Designing an antibody Fv against the immunity repressor

The target is the immunity repressor: MTDEPRSLQIAQRLRGFLYDEGVPAIRLAQALGLSQSKIARRMTGTVALSIDELDVIADILGIRFEWLVTGNGPRFRPTTQD

The starting binder is an antibody Fv: VH: EVQLEQSGAELMKPGASVKISCKATGYKKTVRYLEWIKQRPGHSLEWIGEIFKTSGIAYYNEKVKGKVTFTADASSNTAYMQLSSLTSEDSAVYYCARIVDDHAYWGQGTTLTVSS VL: DIELTQSPATLSVTPGDSVSLSCRASQSVDDDLHWYQQKSHESPRLLIKYATTRLSGIPSRFSGSGSGTDFTLSINSVETEDFGVYFCQQLHSTTFTFGGGTKLDIK

Backbone model:
Amino acid sequence: MTDEPRSLQIAQRLRGFLYDEGVPAIRLAQALGLSQSKIARRMTGTVALSIDELDVIADILGIRFEWLVTGNGPRFRPTTQD
Amino acid sequence: EVQLEQSGAELMKPGASVKISCKATGYKKTVRYLEWIKQRPGHSLEWIGEIFKTSGIAYYNEKVKGKVTFTADASSNTAYMQLSSLTSEDSAVYYCARIVDDHAYWGQGTTLTVSS
Amino acid sequence: DIELTQSPATLSVTPGDSVSLSCRASQSVDDDLHWYQQKSHESPRLLIKYATTRLSGIPSRFSGSGSGTDFTLSINSVETEDFGVYFCQQLHSTTFTFGGGTKLDIK
């Protein structure tokens, strides 16, 4: 268990995911209705991501809300694959 | 590892519509973020837009507003770009692409020719 | 949109020469800049991401430098397979844009 706040843990996990998947953070800004500076502050953990913002992010990226918030379980939502 | 396979060349008349496909195959077949890029002969590359395939959410270059529509079929790992009301300015090679941290993956390109 | 101006438009060199290709942005793009190579009748190939980071499999003779508005792609000791067109791309704004390209020709 880390001493870091949940919001910072979420930001770190999200940054790692975006880095791994090659998704520019600016694409989240459009979806959230945020300026580039506002998304940057959330990505550093300076401003906590809200529950509603996390829902939007999970939807766009196709990741599980539970994984984004807690780090637990599979990262991705089930998809139909052949 | 990941390969992006695009549909074949198209010869179209002005005013028609065309749909270009891009299917991800290979080892890491799930591609969640995909870009579309246009290149007219002798010109630079032009970013058309992008789609998050699992959500279907798309973002477009303002220059292609009303011209281009992206769609995706998550079950087949295939994304589509539809161009409408074709003109000679739409004649180009169209690429789908995905850039990840350690690799960049580009489709082979789809040549679209619009001739009167 | 952020405009990227590449110079020179064409650069004719002999294999073995060292060259520098310039990309200038109309406003700061921090380090959100990629370099691509495109050979005739091929898809573009990403060489350098985020101004300075060379992708796996790209020869070490390629290097990127710069930040903000001024960026340089350097090729030490050009080889025959390096001839083609080089593009820069910014990913800083919500509309990604490419430069006009620099054609590297054999002299």
């Amino acid at each position: 268990m880390t001493d870091e706040p949940r919001s910072l843990q979420i930001a770190q996990r999200l940054r790692g995911f975006l880095y791994d998947e090659g998704v520019p953070a600016i694409r989240l800004a459009q979806a959230l209705g945020l300026s580039q500076s506002k998304i940057a502050r959330r990505m550093t953990g300076t401003v906590a991501l809200s529950i509603d913002e996390l829902d939007v992010i999970a939807d766009i990226l196709g990741i599980r809300f539970e994984w984004l918030v807690t780090g637990n379980g599979p990262r991705f939502r089930p998809t139909t694959q052949d | 590892e990941v390969q992006l396979e695009q549909s074949g060349a198209e010869l179209m008349k002005p005013g028609a519509s065309v749909k270009i496909s891009c299917k991800a195959t290979g080892y890491k077949k799930t591609v969640r973020y995909l870009e579309w890029i246009k290149q007219r002969p002798g010109h630079s590359l032009e970013w058309i837009g992008e789609i998050f395939k699992t959500s279907g959410i798309a973002y477009y270059n303002e220059k292609v507003k009303g011209k281009v529509t992206f769609t995706a079929d998550a079950s087949s790992n295939t994304a589509y770009m539809q161009l409408s009301s074709l003109t000679s300015e739409d004649s180009a090679v169209y690429y789908c692409a995905r850039i990840v941290d350690d690799h960049a993956y580009w489709g082979q390109g789809t040549t679209l020719t619009v001739s009167s | 949109d952020i405009e990227l101006t590449q110079s020179p438009a064409t650069l004719s060199v002999t294999p073995g020469d060292s060259v520098s290709l310039s990309c200038r942005a109309s406003q700061s793009v921090d380090d959100d800049l990629h370099w691509y190579q495109q050979k005739s009748h091929e898809s573009p190939r990403l060489l350098i991401k985020y101004a300075t980071t060379r992708l796996s499999g790209i020869p070490s003779r390629f290097s990127g430098s710069g930040s903000g508005t001024d960026f340089t792609l350097s090729i030490n000791s050009v080889e025959t397979e390096d001839f083609g067109v080089y593009f820069c791309q910014q990913l800083h704004s919500t509309t990604f844009t490419f430069g006009g390209g620099t054609k590297l020709d054999i002299k």

The site centers on target residues 19 to 30, where acidic D20 and E21 lead through a loop of G22, V23 and P24 into a helix bearing I26, R27 and Q30. Target Q36, I60, L61 and F76 also take part. At the start, heavy E50 forms a salt bridge with target R27, heavy R98 forms one with target E21, and heavy F52 lies against target V23, R27, I60 and L61.

Binder residues are marked heavy or light and numbered sequentially along each chain. Every structure and binding effect here is computed, not measured.

1. What happens when the starting design takes heavy D101K and light T94E? The variant is predicted to bind better and becomes the working design. Heavy D101 sits near the like charge of target D20, whereas the lysine rests against D20 and shares a backbone hydrogen bond with it. Light E94 keeps the threonine's contacts with target I26, R27 and Q30 and adds a hydrogen bond to Q30. Relief of repulsion and the new bond may both contribute.

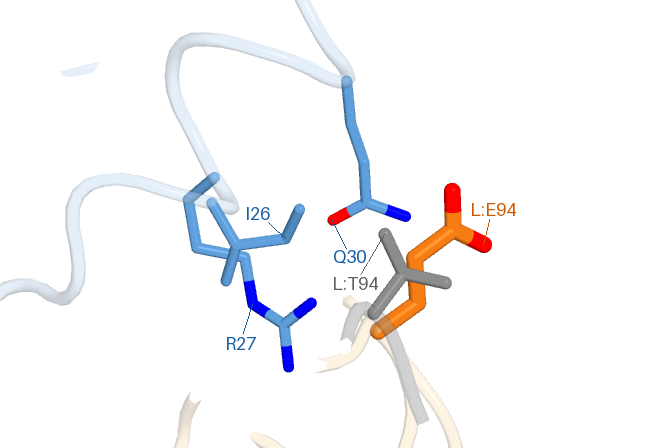
Light T94E beside target I26, R27 and Q30, with the old side chain gray, the new one orange and the target residues blue. In every panel, a dashed line is a polar contact in that particular model; the text goes by what most predictions agree on, which may be fewer bonds.

2. How do heavy E50Q, heavy Y59R and light T53L fare? They are predicted to be severely damaging and are dropped. The variant cannot be placed reliably on the target, so we can reason only from the old contacts. Glutamine cannot maintain the salt bridge from heavy E50 to target R27, and heavy R59 puts a positive charge where tyrosine lay against that same arginine. Both plausibly make R27 harder to accommodate.

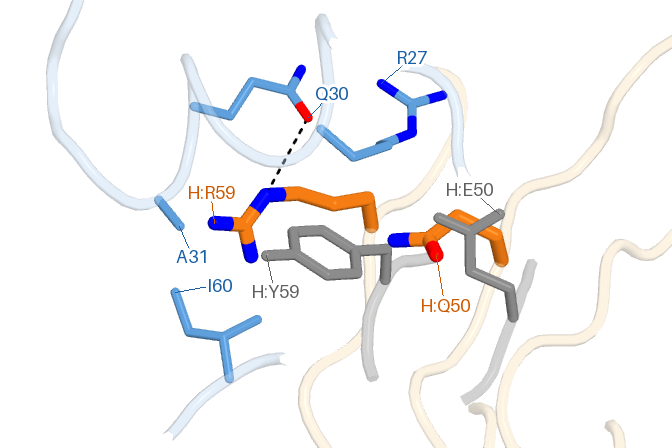
Heavy Y59R and E50Q with target R27, Q30, A31 and I60.

3. What about heavy T30K with heavy V100D? The pair is expected to reduce affinity sharply, so the working design stands. Again, no dependable model of the complex emerges. Heavy T30 has no steady contact at this stage, while heavy V100 grazes target D20, so an aspartate there might be repelled.

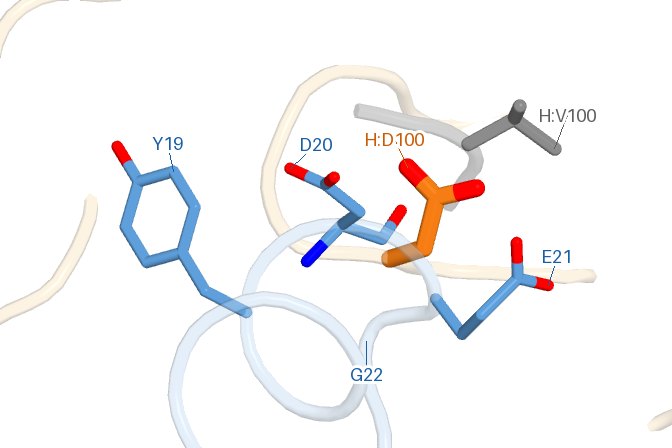
Heavy V100D, laid onto the earlier design's pose, with target Y19, D20, E21 and G22.

4. Where do heavy I99L and light T53E take us? This variant is predicted to bind worse and is set aside. Heavy L99 still meets target G22 and even gains a backbone hydrogen bond to it. Light position 53 only brushes target Y19 before and after, but light Y50 loses its packing against Y19, which may outweigh the gain.

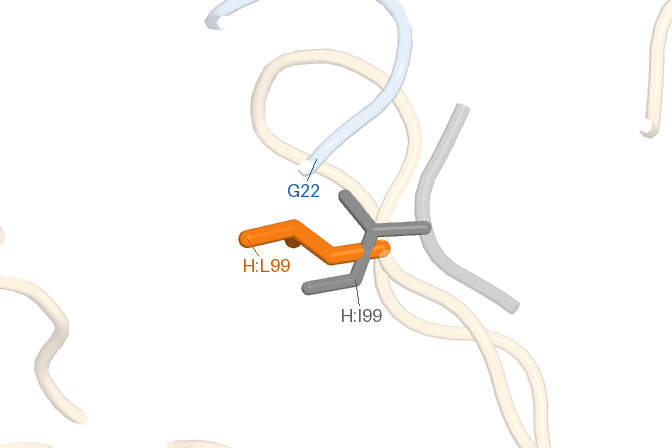
Heavy I99L next to target G22.

5. What would you expect of heavy H103R, light L91V and light F96L? Together they are predicted to be advantageous, and all are carried forward. Heavy position 103 has no steady contact either way. Light V91 draws back from target P24, and light L96 keeps P24 but gives up the phenylalanine's contacts with target I26 and R27. Heavy Y33 also leaves target G22, and heavy K101 nears the like charge of target R75. These contacts do not explain the improvement.

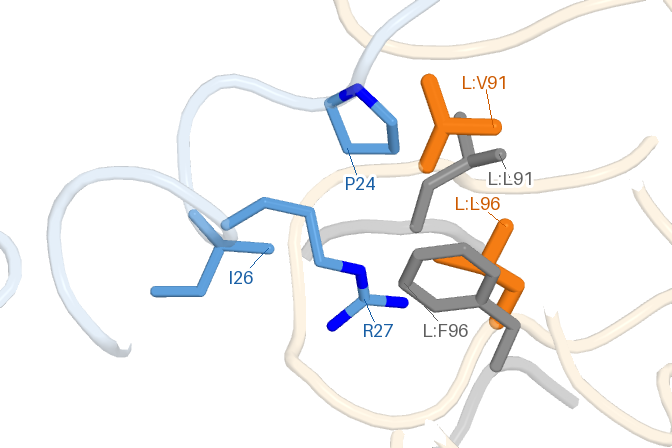
Light F96L and L91V with target P24, I26 and R27.

6. Do heavy L34V, heavy V100D and light H92Y help or hurt? The variant is predicted to bind far worse and is discarded. Heavy position 34 stays out of steady contact. Light Y92 retains packing and a backbone hydrogen bond with target Q36, but loses the histidine's side-chain bond. Heavy D100, like the valine, grazes target D20. This mutation has now appeared in two large setbacks, which suggests an acid is unwelcome there, although neither variant isolates it.

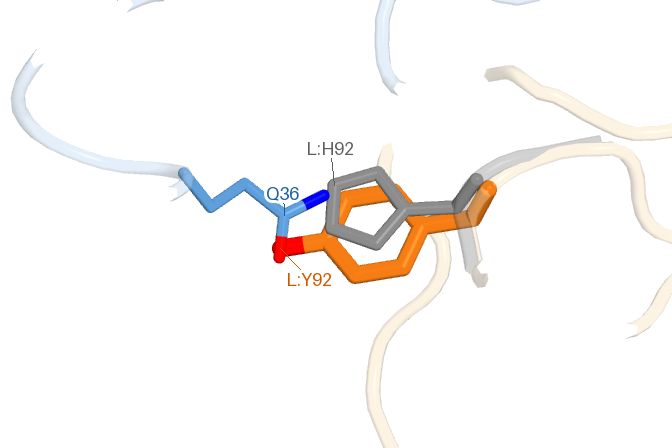
Light H92Y beside target Q36.

7. And if light H92Y comes with heavy T54A and light D30G? This combination is expected to enhance affinity and becomes the working design. Light Y92 meets target Q36 just as in the previous variant, so the tyrosine alone is unlikely to explain that setback. Heavy A54 only skims target G62, where threonine packed, and light position 30 has no steady contact before or after. Elsewhere, heavy K29 is no longer close to target R75, but that also happened in variant 6, so the source of the gain is unclear.

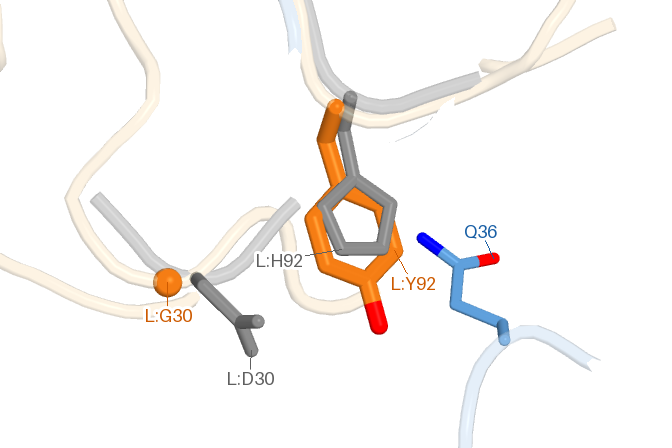
Light H92Y and D30G with target Q36.

8. What follows from light Y92F and light L96M? They are predicted to be damaging, and neither is kept. Light F92 preserves the backbone hydrogen bond and packing with target Q36, and light M96 rests on target P24 as leucine does. The missing hydroxyl or methionine's flexibility could matter, but the contacts reveal no cause.

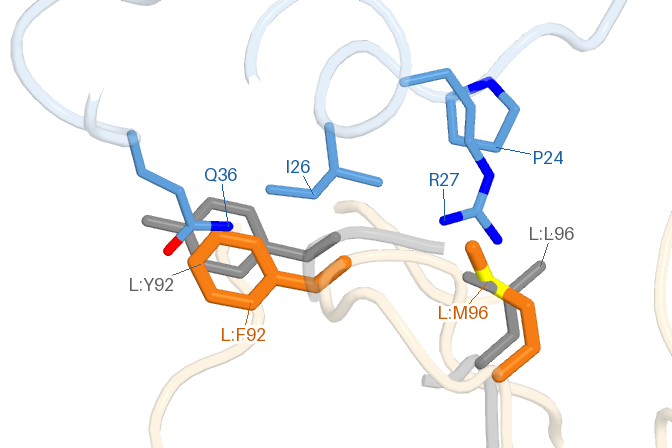
Light Y92F and L96M with target P24, I26, R27 and Q36.

9. How does the design respond to heavy K101E and light E94I? It is predicted to bind worse, so the earlier residues stay. Heavy E101 holds the backbone hydrogen bond with target D20 but returns a negative charge to its side. Light I94 still packs against target I26 and Q30, yet cannot hydrogen-bond to Q30 through its side chain. This undoes both chemical changes of variant 1, supporting our reading without separating them.

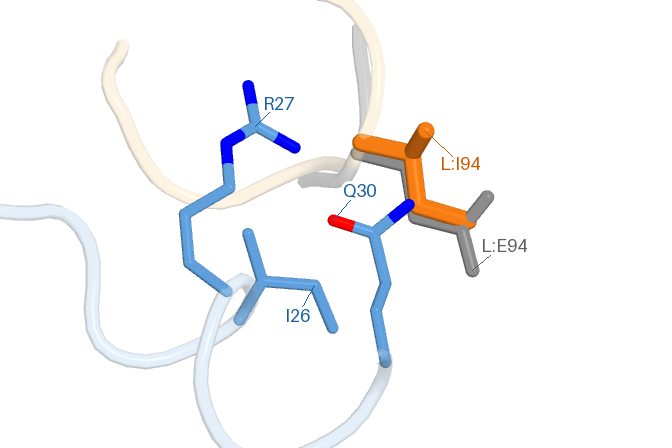
Light E94I with target I26, R27 and Q30.

10. What do heavy A54T, light V91P and light S93I do together? They are expected to reduce affinity greatly and are left behind. Heavy T54 makes only glancing contacts around target G62, light P91 packs closer to target P24, and light I93, like serine, hardly reaches target I26. Their neighbors lose more: light Y92 its backbone bond to target Q36, light E94 its contact with I26, and light L96 its contact with P24. Proline restricts the backbone and may reshape this light-chain loop, CDR-L3.

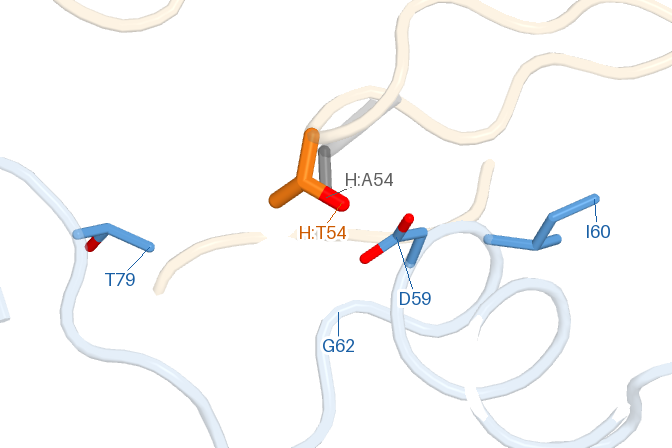
Heavy A54T with target D59, I60, G62 and T79.

11. What is your guess for heavy E50W with light E94T? The pair is predicted to be damaging and is not adopted. Heavy W50 lies against target R27 and I60 and hydrogen-bonds to target Q30, but the salt bridge to R27 is gone. Light T94 keeps hold of Q30 alone. The binder shifts, heavy F52 and Y59 come off R27, and heavy R32 replaces heavy R98 as the partner of target E21. New hydrogen bonds, including one from heavy Y33 to R27, apparently fail to compensate.

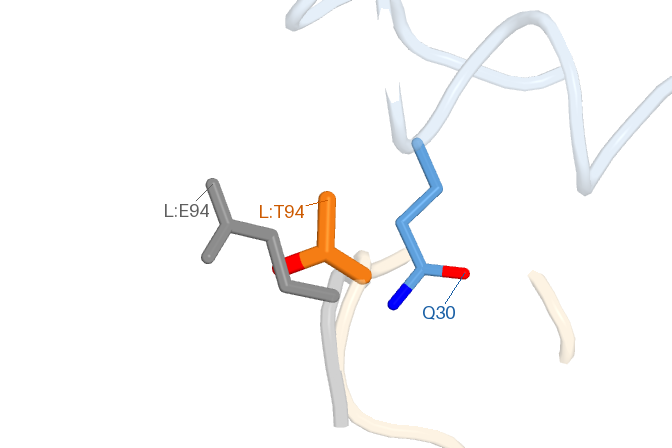
Light E94T beside target Q30, with the old binder laid onto the new pose.

12. What comes of heavy I57Y and heavy Y59F? They are predicted to be tolerated, with about the same binding, and the working design stays as it is. Heavy position 57 packs against target I60 with either side chain. Heavy F59 keeps target R27 and Q30 and also reaches I60, but the added nonpolar contact brings no evident net gain.

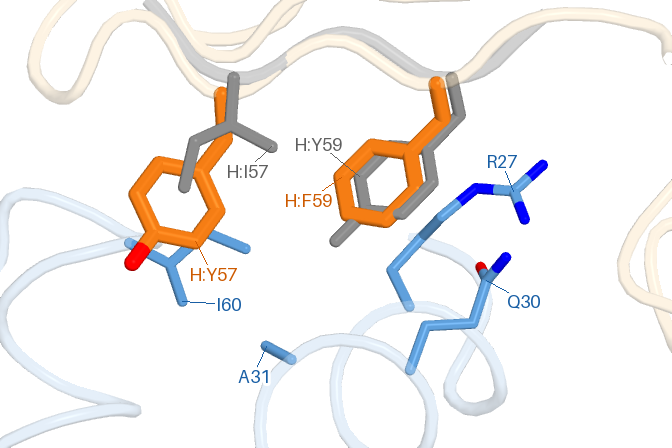
Heavy Y59F and I57Y with target R27, Q30, A31 and I60.

13. How about light T53F, light S93G and light L96V? Affinity is expected to be essentially unchanged, and they are not retained. Light F53 packs against target Y19 without threonine's hydrogen bond, while light G93 remains at the margin of the interface. Light V96 lets go of target P24 as light V91 settles against it, so one neighbor may cover for the other.

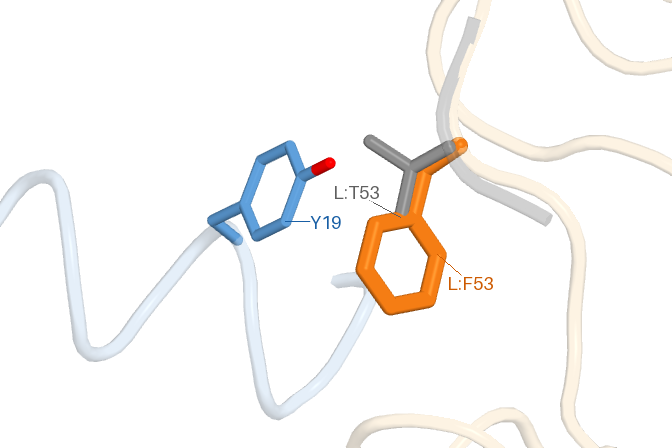
Light T53F beside target Y19.

14. What if heavy Y59F is paired with heavy I57V? The variant is predicted to bind better and becomes the working design. Heavy V57 maintains the contact with target I60, and heavy F59 again adds I60 to target R27 and Q30, although heavy Y33 loses target P24. Only heavy position 57 differs from variant 12, so alongside heavy F59, valine is favored over tyrosine. Perhaps the smaller side chain lets the phenylalanine fit more comfortably against I60.

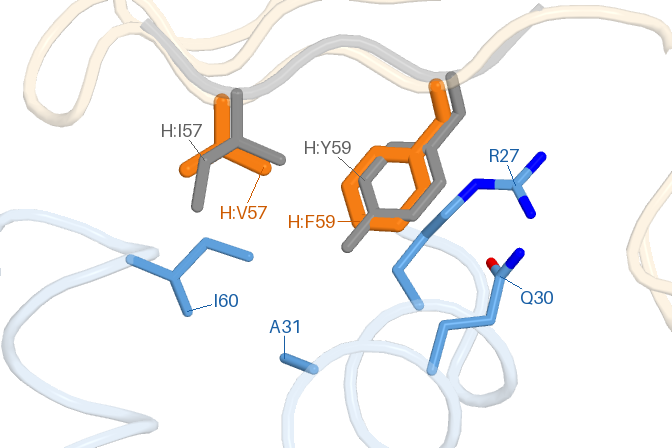
Heavy Y59F and I57V with target R27, Q30, A31 and I60.

15. Which way do heavy Y33L, heavy F59Y and heavy V100D move the design? They are predicted to be strongly damaging and are rejected. Heavy L33 still meets target V23. Heavy Y59 gains a hydrogen bond to the backbone of target R27, but both it and heavy V57 lose target I60. Heavy D100 brushes target D20, E21 and G22, while heavy I99 comes off G22. Lost packing and an acid among acids are both plausible causes.

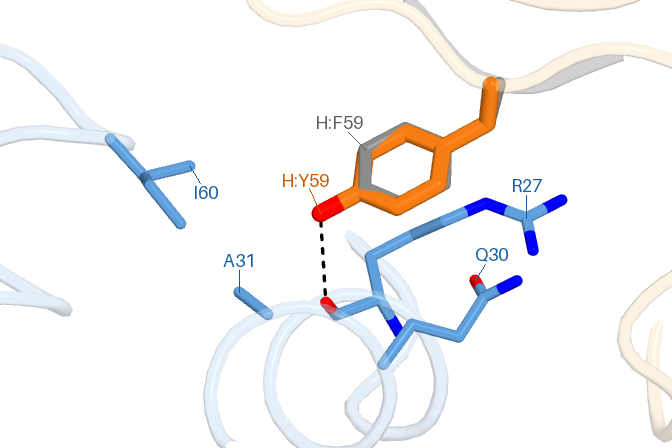
Heavy F59Y with target R27, Q30, A31 and I60.

The best design overall is variant 14: VH: EVQLEQSGAELMKPGASVKISCKATGYKKTVRYLEWIKQRPGHSLEWIGEIFKASGVAFYNEKVKGKVTFTADASSNTAYMQLSSLTSEDSAVYYCARIVKDRAYWGQGTTLTVSS VL: DIELTQSPATLSVTPGDSVSLSCRASQSVGDDLHWYQQKSHESPRLLIKYATTRLSGIPSRFSGSGSGTDFTLSINSVETEDFGVYFCQQVYSETLTFGGGTKLDIK

It carries heavy T54A, I57V, Y59F, D101K and H103R, with light D30G, L91V, H92Y, T94E and F96L. It is predicted to bind far better than the start, with moderate confidence in the modelled interface.

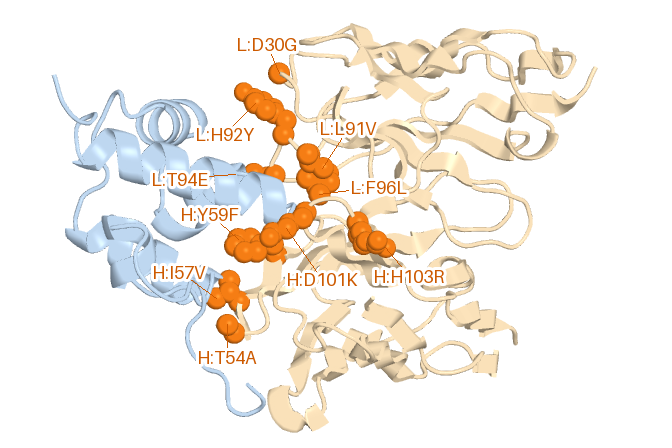
The whole final complex, with the target pale blue, the binder pale orange and the side chains that differ from the start as orange spheres.

So what does this target want? The predictions favor surrounding target R27 with an acid at heavy 50 and aromatic rings at heavy 47, 52 and 59, and covering target I60 with heavy F52, heavy F59 and a compact heavy V57. At target D20 and E21, they favor the positive charges of heavy K101 and R98. They also favor light E94 beside target I26 and Q30, light Y92 against target Q36, and an aliphatic side chain such as light L96 on target P24.

The predictions disfavor acids at heavy 100 or 101, losing the salt bridge from heavy E50, and proline at light 91. Each of these was tried alongside other mutations, so the advice on any single position remains an inference.